Reading a Minibinder Interface Through Its Edits

How does a small helical protein hold on to a surface that is partly oily, partly charged and partly bare loop backbone? Aromatic rings and small alanines offer area to cover, but charged side chains and exposed backbone groups lose water when a binder arrives and need polar partners in return. A binder here has to satisfy both demands at once.

The target is N-acetylmuramoyl-L-alanine amidase from Bacteroidota, an enzyme family that cuts the link between sugar and peptide in bacterial cell walls. Every structure and every ranking below is computed, with no experiment behind it, so whether any of these designs really binds is unknown.

Target sequence: MKRVWWIVAALTALAIGGTMTTIKIDNIVASLPKGKGAYKRRTLSSITGIVVHHSAADSGTPTAIANYHISRGWPGIGYHFVISPDGTVNQTNDLESISYHVGYYNTTYVGICLIGHLSKHPPTPLQMDSLRGVIKHVKSTVGKELVVKGHRDLAATECPGNMMDLKKI

Starting binder, a minibinder: QDDDENLTPEEREFRRNFEEIKRLMAEAAERMAAQGKSPADTEELYQLFDEYEAMDGDDPVEFARQLLKNL

On the target, the site gathers the rings of Y68, W74, Y100, Y104, Y105 and Y109, the basic residues R72 and R152, the histidines H101 and H151, the small A155 and A156, and the loop around G103. The starting binder has no placement on this surface that the model trusts. It is the first reference; each mutant is judged against the current reference and replaces it only if it ranks better.

The first mutant makes two edits on binder helix 2: N to D at position 17 and F to L at position 18. With no trusted placement, the old contacts of N17 and F18 cannot be read. Does the pair help?

Prediction: the modelled interface improves, and both edits carry forward into a new reference. Binder L18 now lies against target A155 and A156, while D17 has no steady contact. A plausible reason is that a smaller oily side chain suits these small alanines, though the two edits are not separated.

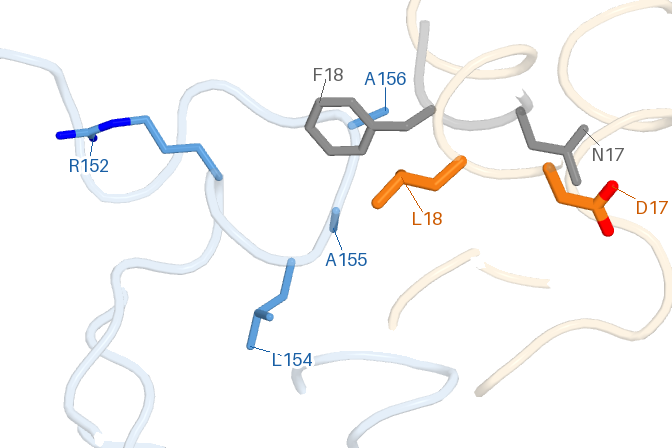
Close-up of the edits F to L at position 18 and N to D at position 17, old side chains gray and new ones orange, with target residues R152, L154, A155 and A156 in blue. Throughout, dashed lines are the polar contacts of just the one model drawn; the text follows the consensus of the predictions, so the two can differ.

The next mutant edits R to K at position 31 and A to N at position 54. Binder R31 has no steady contact. Binder A54, on helix 3, sits against target W74 and H101, and its backbone hydrogen-bonds to the backbone of G103 and to N106. Can this position take a polar side chain?

Prediction: computed binding goes down sharply, and the reference stands. The model no longer finds a placement it trusts, so there are no new contacts to read. They cannot say which edit does the harm.

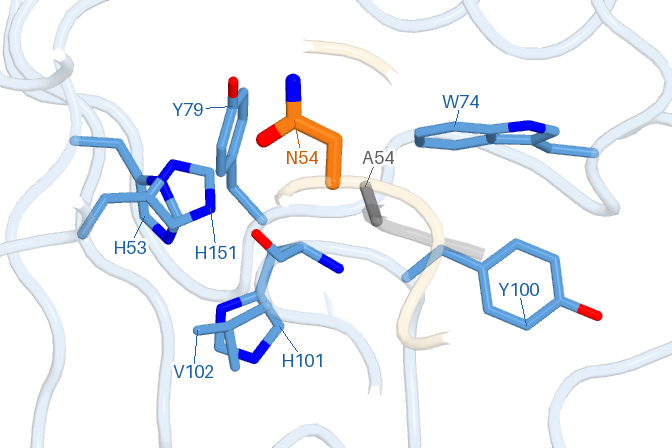
Close-up of the edit A to N at position 54, laid onto the earlier design's pose, with target residues including W74, Y100, H101, V102 and H151.

Now take R to V at position 15 together with E to W at position 51. In the reference, binder R15 hydrogen-bonds to target Y105. Binder E51 hydrogen-bonds to and packs against target Y68, and forms a salt bridge with R72. Is a large ring a fair exchange for the acid?

Prediction: this mutant is strongly disfavored by the calculation, and the reference is unchanged. No trusted placement remains. W carries no charge to pair with R72, which may be part of the cost, but the edit at position 15 also removes a polar group.

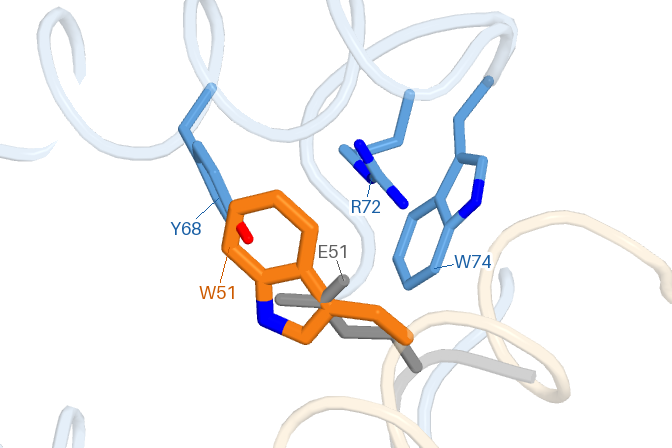
Close-up of the edit E to W at position 51, laid onto the earlier design's pose, with target residues Y68, R72 and W74.

Position 51 changes again, E to G, alongside E to R at position 53. Binder E51 has the same partners, Y68 and R72, and the side chain of binder E53 hydrogen-bonds to the backbone of target G103. What happens when one acid vanishes and the other becomes a base?

Prediction: the mutant is expected to bind far more weakly, so the reference stays. Again the model commits to no placement. G has no side chain with which to answer R72, a likely but unisolated part of the loss.

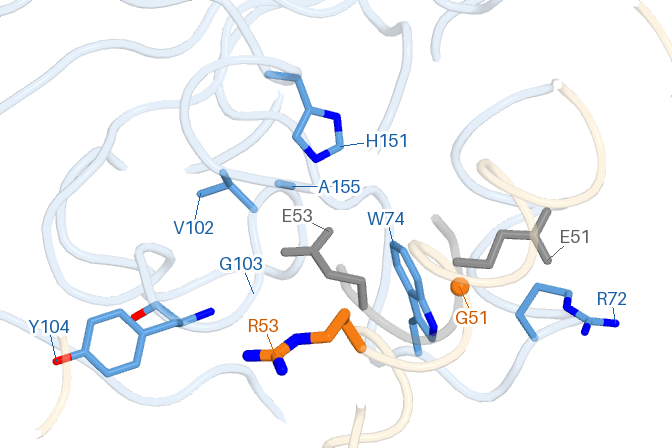
Close-up of the edits E to R at position 53 and E to G at position 51, laid onto the earlier design's pose, with target residues including R72, W74, G103 and Y104.

The following mutant edits K to E at position 22 and D to I at position 56. Binder K22 rests on target A156. Binder D56, in a loop, packs against G103, and its side chain hydrogen-bonds to the backbone of Y104. Do these charges matter?

Prediction: the modelled interface deteriorates badly, and neither edit is kept. The placement is lost. I has no polar group to replace the bond from D56, which may contribute, as may the reversed charge at position 22.

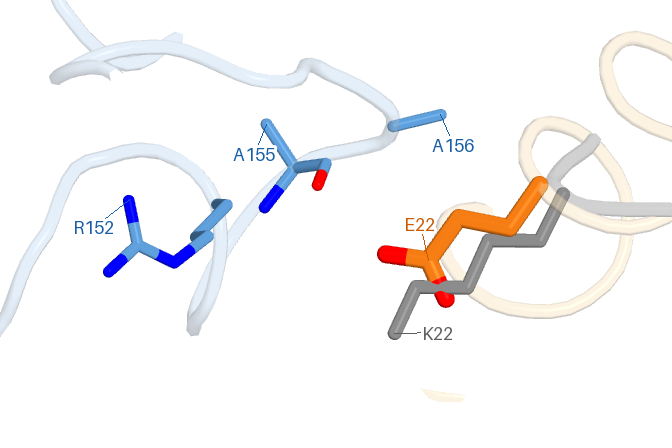
Close-up of the edit K to E at position 22, laid onto the earlier design's pose, with target residues R152, A155 and A156.

Three edits come together next: R to K at position 15, M to R at position 55 and D to G at position 56. Binder R15 hydrogen-bonds to target Y105, M55 packs on Y100, and D56 touches G103 and bonds to the backbone of Y104. Can the interface absorb all three?

Prediction: a large fall in computed binding, with no trusted placement and no change of reference. G at position 56, like I before it, cannot supply the side-chain hydrogen bond. That is a reasonable suspect, but the trio is not separated.

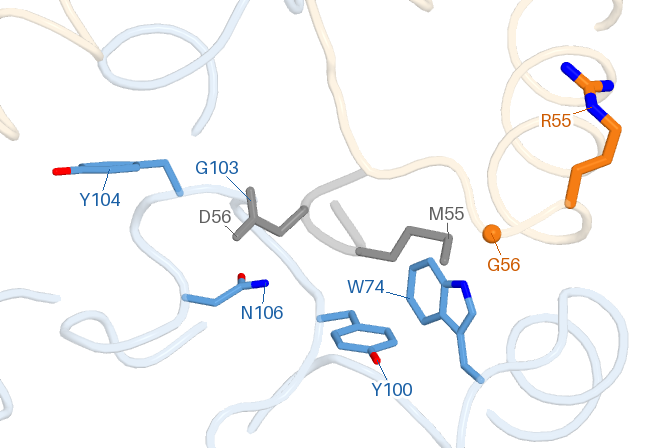
Close-up of the edits D to G at position 56 and M to R at position 55, laid onto the earlier design's pose, with target residues W74, Y100, G103, Y104 and N106.

Consider F to G at position 14, E to Y at position 53 and A to N at position 54. Binder F14 packs on target Y104 and Y105. Binder E53 reaches the backbone of G103, and A54 has its packing on W74 and H101 plus its backbone bonds to G103 and N106. What does the site make of losing one ring and gaining another?

Prediction: the mutant is predicted to bind much more tightly, and all three edits enter the new reference. G14 makes only slight contact with its old partners. Y53 packs on V102, G103, Y104 and A155, and its side chain hydrogen-bonds to the backbone of L154. N54 keeps the earlier contacts and adds bonds to H101 and H151. The likely gain is side chains that offer both surface and polar groups, though no single edit can claim it; N54 also appeared in a failed mutant, beside K31.

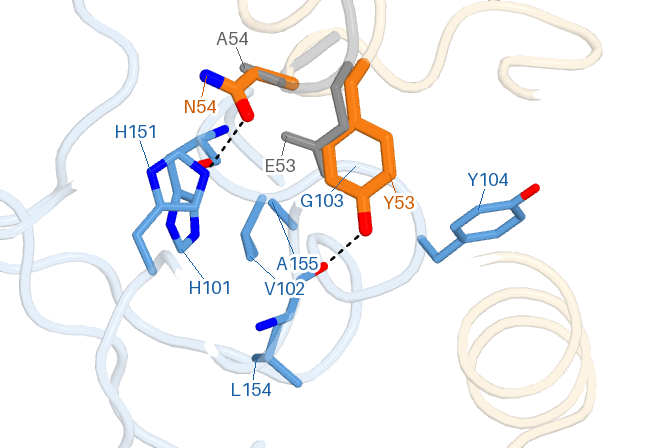
Close-up of the edits A to N at position 54 and E to Y at position 53, with target residues including H101, G103, H151, L154 and A155.

The next question concerns one ring. Binder E13 packs on target Y104, and binder D17 now both packs on it and hydrogen-bonds to it. The edits are E to S at position 13 and D to E at position 17. Is the acid at 17 free to grow longer?

Prediction: the calculation disfavors this heavily, and the reference holds. The model trusts no placement. E keeps the charge of D but is longer, so size may matter here; the loss of the acid at position 13 is an equally open explanation.

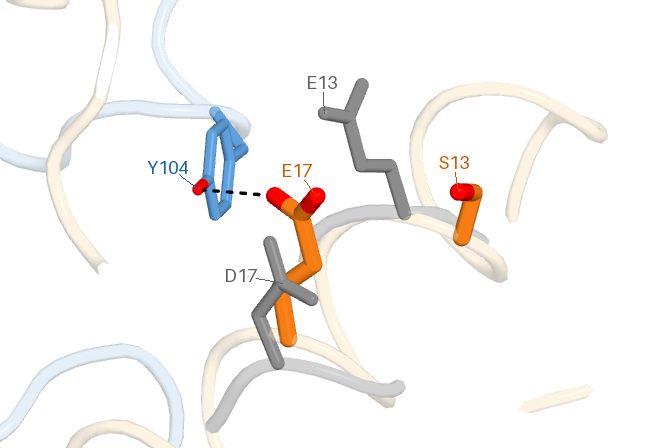
Close-up of the edits D to E at position 17 and E to S at position 13, with target residue Y104.

E to A at position 51 is now paired with Y to F at position 53. Binder E51 bonds to target Y68 and pairs with R72; binder Y53 packs on V102, G103, Y104 and A155 and bonds to the backbone of L154. How much rests on the polar ends of these side chains?

Prediction: binding is computed to weaken greatly, and the edits are dropped. No trusted placement survives. Both edits strip away polar groups while leaving oily ones, which suggests that those groups count, without showing which counts more.

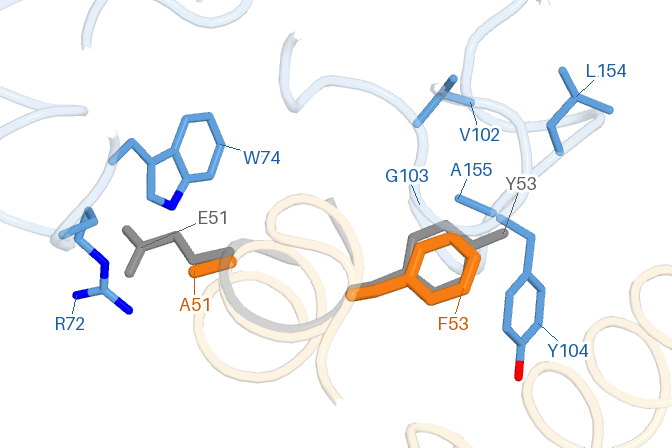
Close-up of the edits Y to F at position 53 and E to A at position 51, with target residues including R72, G103, Y104, L154 and A155.

Two conservative edits follow: E to D at position 13, where the binder packs on target Y104, and M to L at position 25, where it packs on A156. Can such small changes register?

Prediction: the modelled interface improves, and D13 and L25 join the reference. D13 still packs on Y104, but L25 only grazes A156. Elsewhere, binder K22 loses a hydrogen bond to the backbone of R152 and Q47 loses one to Y68. The contacts therefore do not explain the gain.

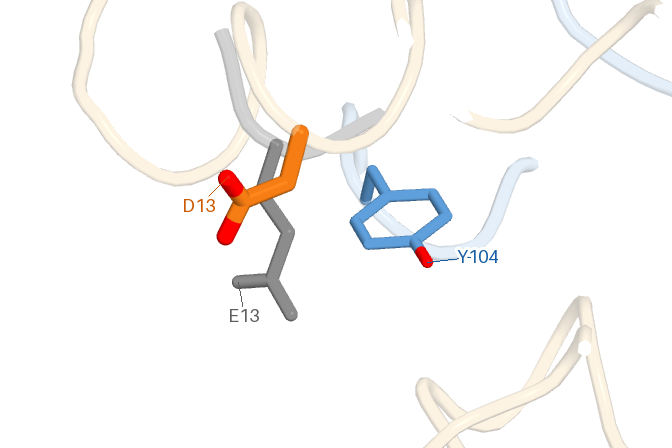
Close-up of the edit E to D at position 13, with target residue Y104.

Now D to A at position 17 joins M to F at position 55. Binder D17 packs on and hydrogen-bonds to target Y104; binder M55 packs on W74 and Y100. Will contact area alone hold the design?

Prediction: the mutant is expected to bind far more weakly, and the reference remains. A17 still packs on Y104 but makes no hydrogen bond, and F55 covers the same two rings as M55. Binder D13 loses Y104, and N54 loses its backbone bonds to H101 and G103. The missing polar group at position 17 is a plausible cause, not an isolated one.

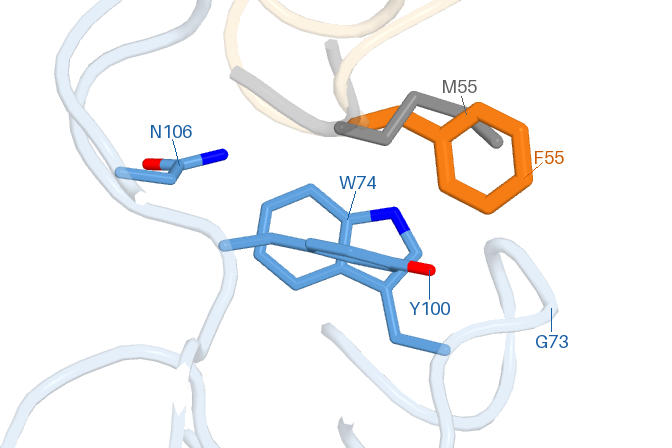
Close-up of the edit M to F at position 55, with target residues G73, W74, Y100 and N106.

Y to F at position 53 returns, this time with E to I at position 51. The old residues have the same partners as before: Y68 and R72 for binder E51; V102, G103, Y104, A155 and the L154 backbone for Y53. Does a bulkier oily residue at 51 rescue the pair?

Prediction: computed binding drops steeply, and neither edit is kept. I51 packs on Y68, R72 and W74, and F53 keeps all of the packing of Y53. What disappears is the salt bridge to R72 and the hydrogen bonds to Y68 and L154. Since packing persists, the polar losses are the likelier reason, although binder E11, D13 and R15 also shift their contacts.

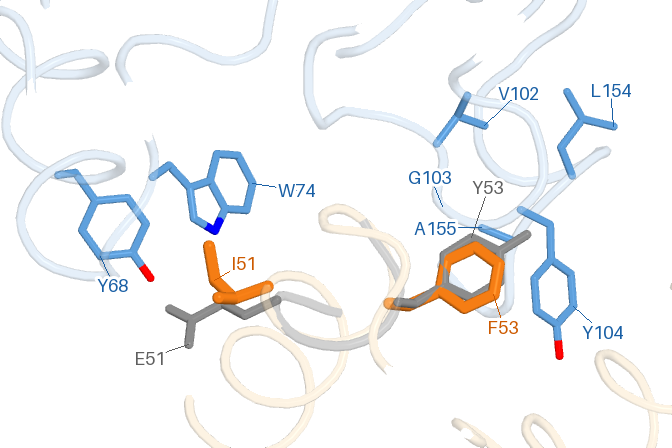
Close-up of the edits Y to F at position 53 and E to I at position 51, with target residues including Y68, W74, G103, Y104 and L154.

This mutant reverses an accepted edit, D to E at position 13, and adds M to R at position 55. Binder D13 packs on target Y104, and M55 on W74 and Y100. Is the longer acid just as good in this setting?

Prediction: the modelled interface deteriorates plainly, and the reference stays. Yet E13 still packs on Y104, R55 still packs on W74 and Y100, and binder L18 even gains A156. The contacts do not account for the drop.

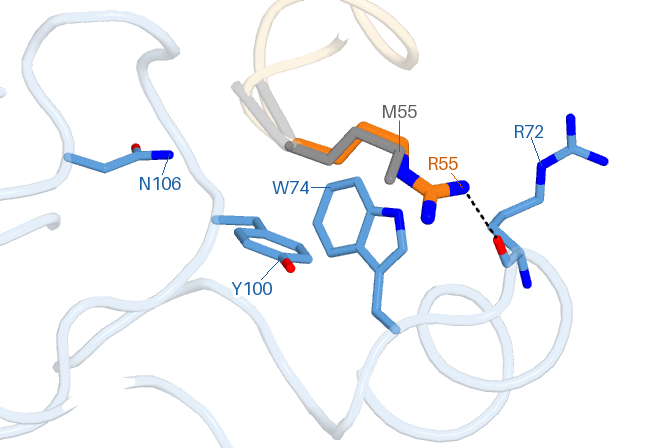
Close-up of the edit M to R at position 55, with target residues R72, W74, Y100 and N106.

Next come D to N at position 50 and N to F at position 54. Binder D50 only grazes target H151 and T157. Binder N54 packs on W74 and H101, bonds through its backbone to H101, G103 and N106, and also hydrogen-bonds to H151. Would a ring serve better among these aromatics?

Prediction: the calculation comes down hard against it, and nothing carries forward. No trusted placement is left. F is larger than N and has no polar group for H151, a possible reason, with the edit at position 50 as a confounder.

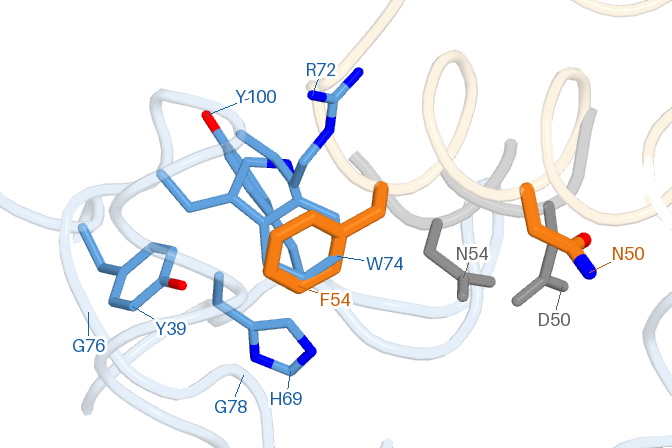
Close-up of the edits N to F at position 54 and D to N at position 50, laid onto the earlier design's pose, with target residues including H69, R72, W74 and Y100.

Three edits are tried at once: L to F at position 25, Y to M at position 53 and N to A at position 54. Binder L25 grazes target A156, while Y53 and N54 hold the partners already described, from V102 to L154 and from W74 to H151. Can a flexible oily chain stand in for the ring at 53?

Prediction: binding is computed to weaken severely, so the reference is untouched. The model finds no trusted placement. M lacks both the ring and the hydroxyl of Y, and A lacks the amide of N; either loss could matter.

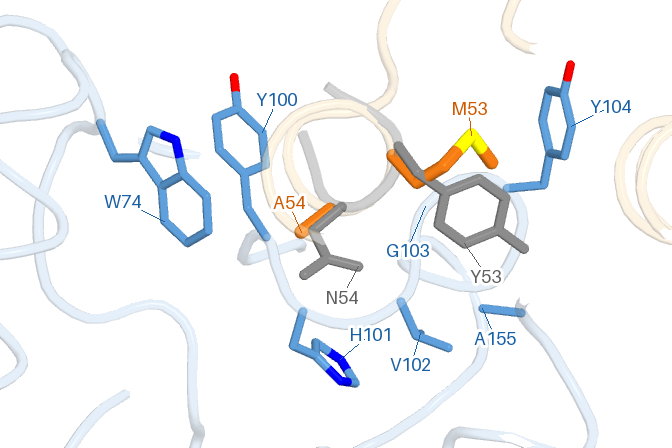
Close-up of the edits N to A at position 54 and Y to M at position 53, with target residues including W74, H101, G103, Y104 and A155.

K to M at position 22 now accompanies E to Y at position 51. Binder K22 packs on target A156, and E51 bonds to Y68 and pairs with R72. Could a ring with a hydroxyl replace the acid?

Prediction: the modelled interface gets much worse, and the reference stands. Y51 packs on R72 and W74 but has no salt bridge, M22 only skims A156, and binder D13 loses Y104. Y has a polar group but no negative charge, which fits the idea that R72 wants an acid.

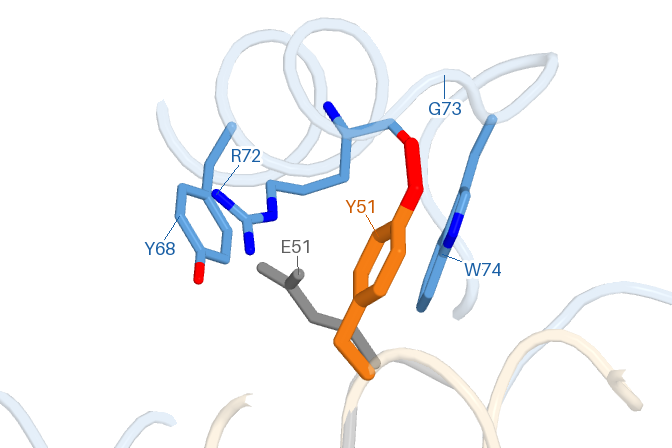
Close-up of the edit E to Y at position 51, with target residues Y68, R72, G73 and W74.

Finally, Y to K at position 53 is combined with N to A at position 54. Binder Y53 and N54 have the same contacts as before. Does a long charged chain work where the ring sits?

Prediction: the mutant is predicted to bind far more weakly, and the reference does not change. No trusted placement remains. K has neither the aromatic face nor the hydroxyl of Y, a likely handicap beside Y104, though A54 shares the blame.

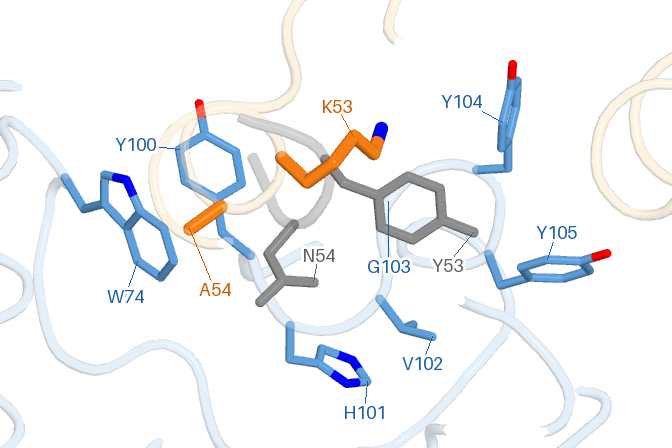
Close-up of the edits N to A at position 54 and Y to K at position 53, laid onto the earlier design's pose, with target residues including W74, H101, G103, Y104 and Y105.

The overall best is therefore the reference that gained D13 and L25, which also carries G14, D17, L18, Y53 and N54. It ranks far above the starting design, and the model places it with confidence.

Final binder: QDDDENLTPEERDGRRDLEEIKRLLAEAAERMAAQGKSPADTEELYQLFDEYYNMDGDDPVEFARQLLKNL

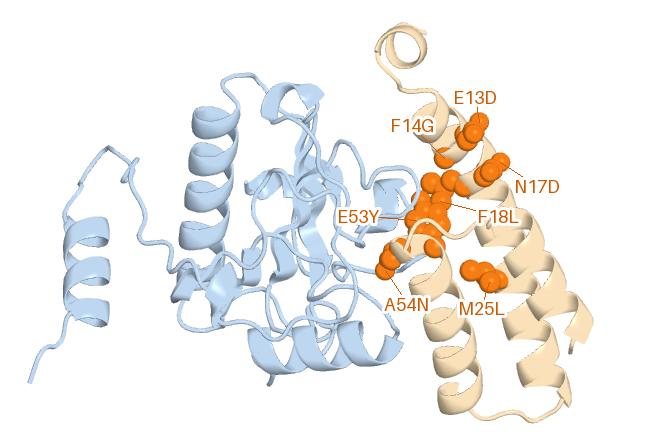
The whole final complex, target pale blue and binder pale orange, with the side chains that differ from the start as orange spheres.

What does this target want from a binder? The predictions favor an acid at position 51, facing R72 and Y68: W, G, A, I and Y all fare much worse there, though always with another edit. At 53 they favor Y, which covers the loop around G103 and bonds to the L154 backbone; F, M and K all fall, again in company. At 54 they favor N beside W74, H101 and H151, with the caution that N failed once alongside K31.

On helix 2, a short acid at 17 is favored against Y104, and D seems preferable to E at 13, though the contacts do not say why. L at 18 suits the alanine patch, and K at 22 does better than E or M. R15 and D56 are best left alone, since the replacements tried at each accompany large losses. M55 also looks worth keeping, although F and R preserve its contacts.

The pattern to avoid is trading a polar or charged group for oily surface alone. Packing that looks intact does not guarantee a good prediction here, and because every mutant combines edits, each of these lessons is a strong hint, not a proof.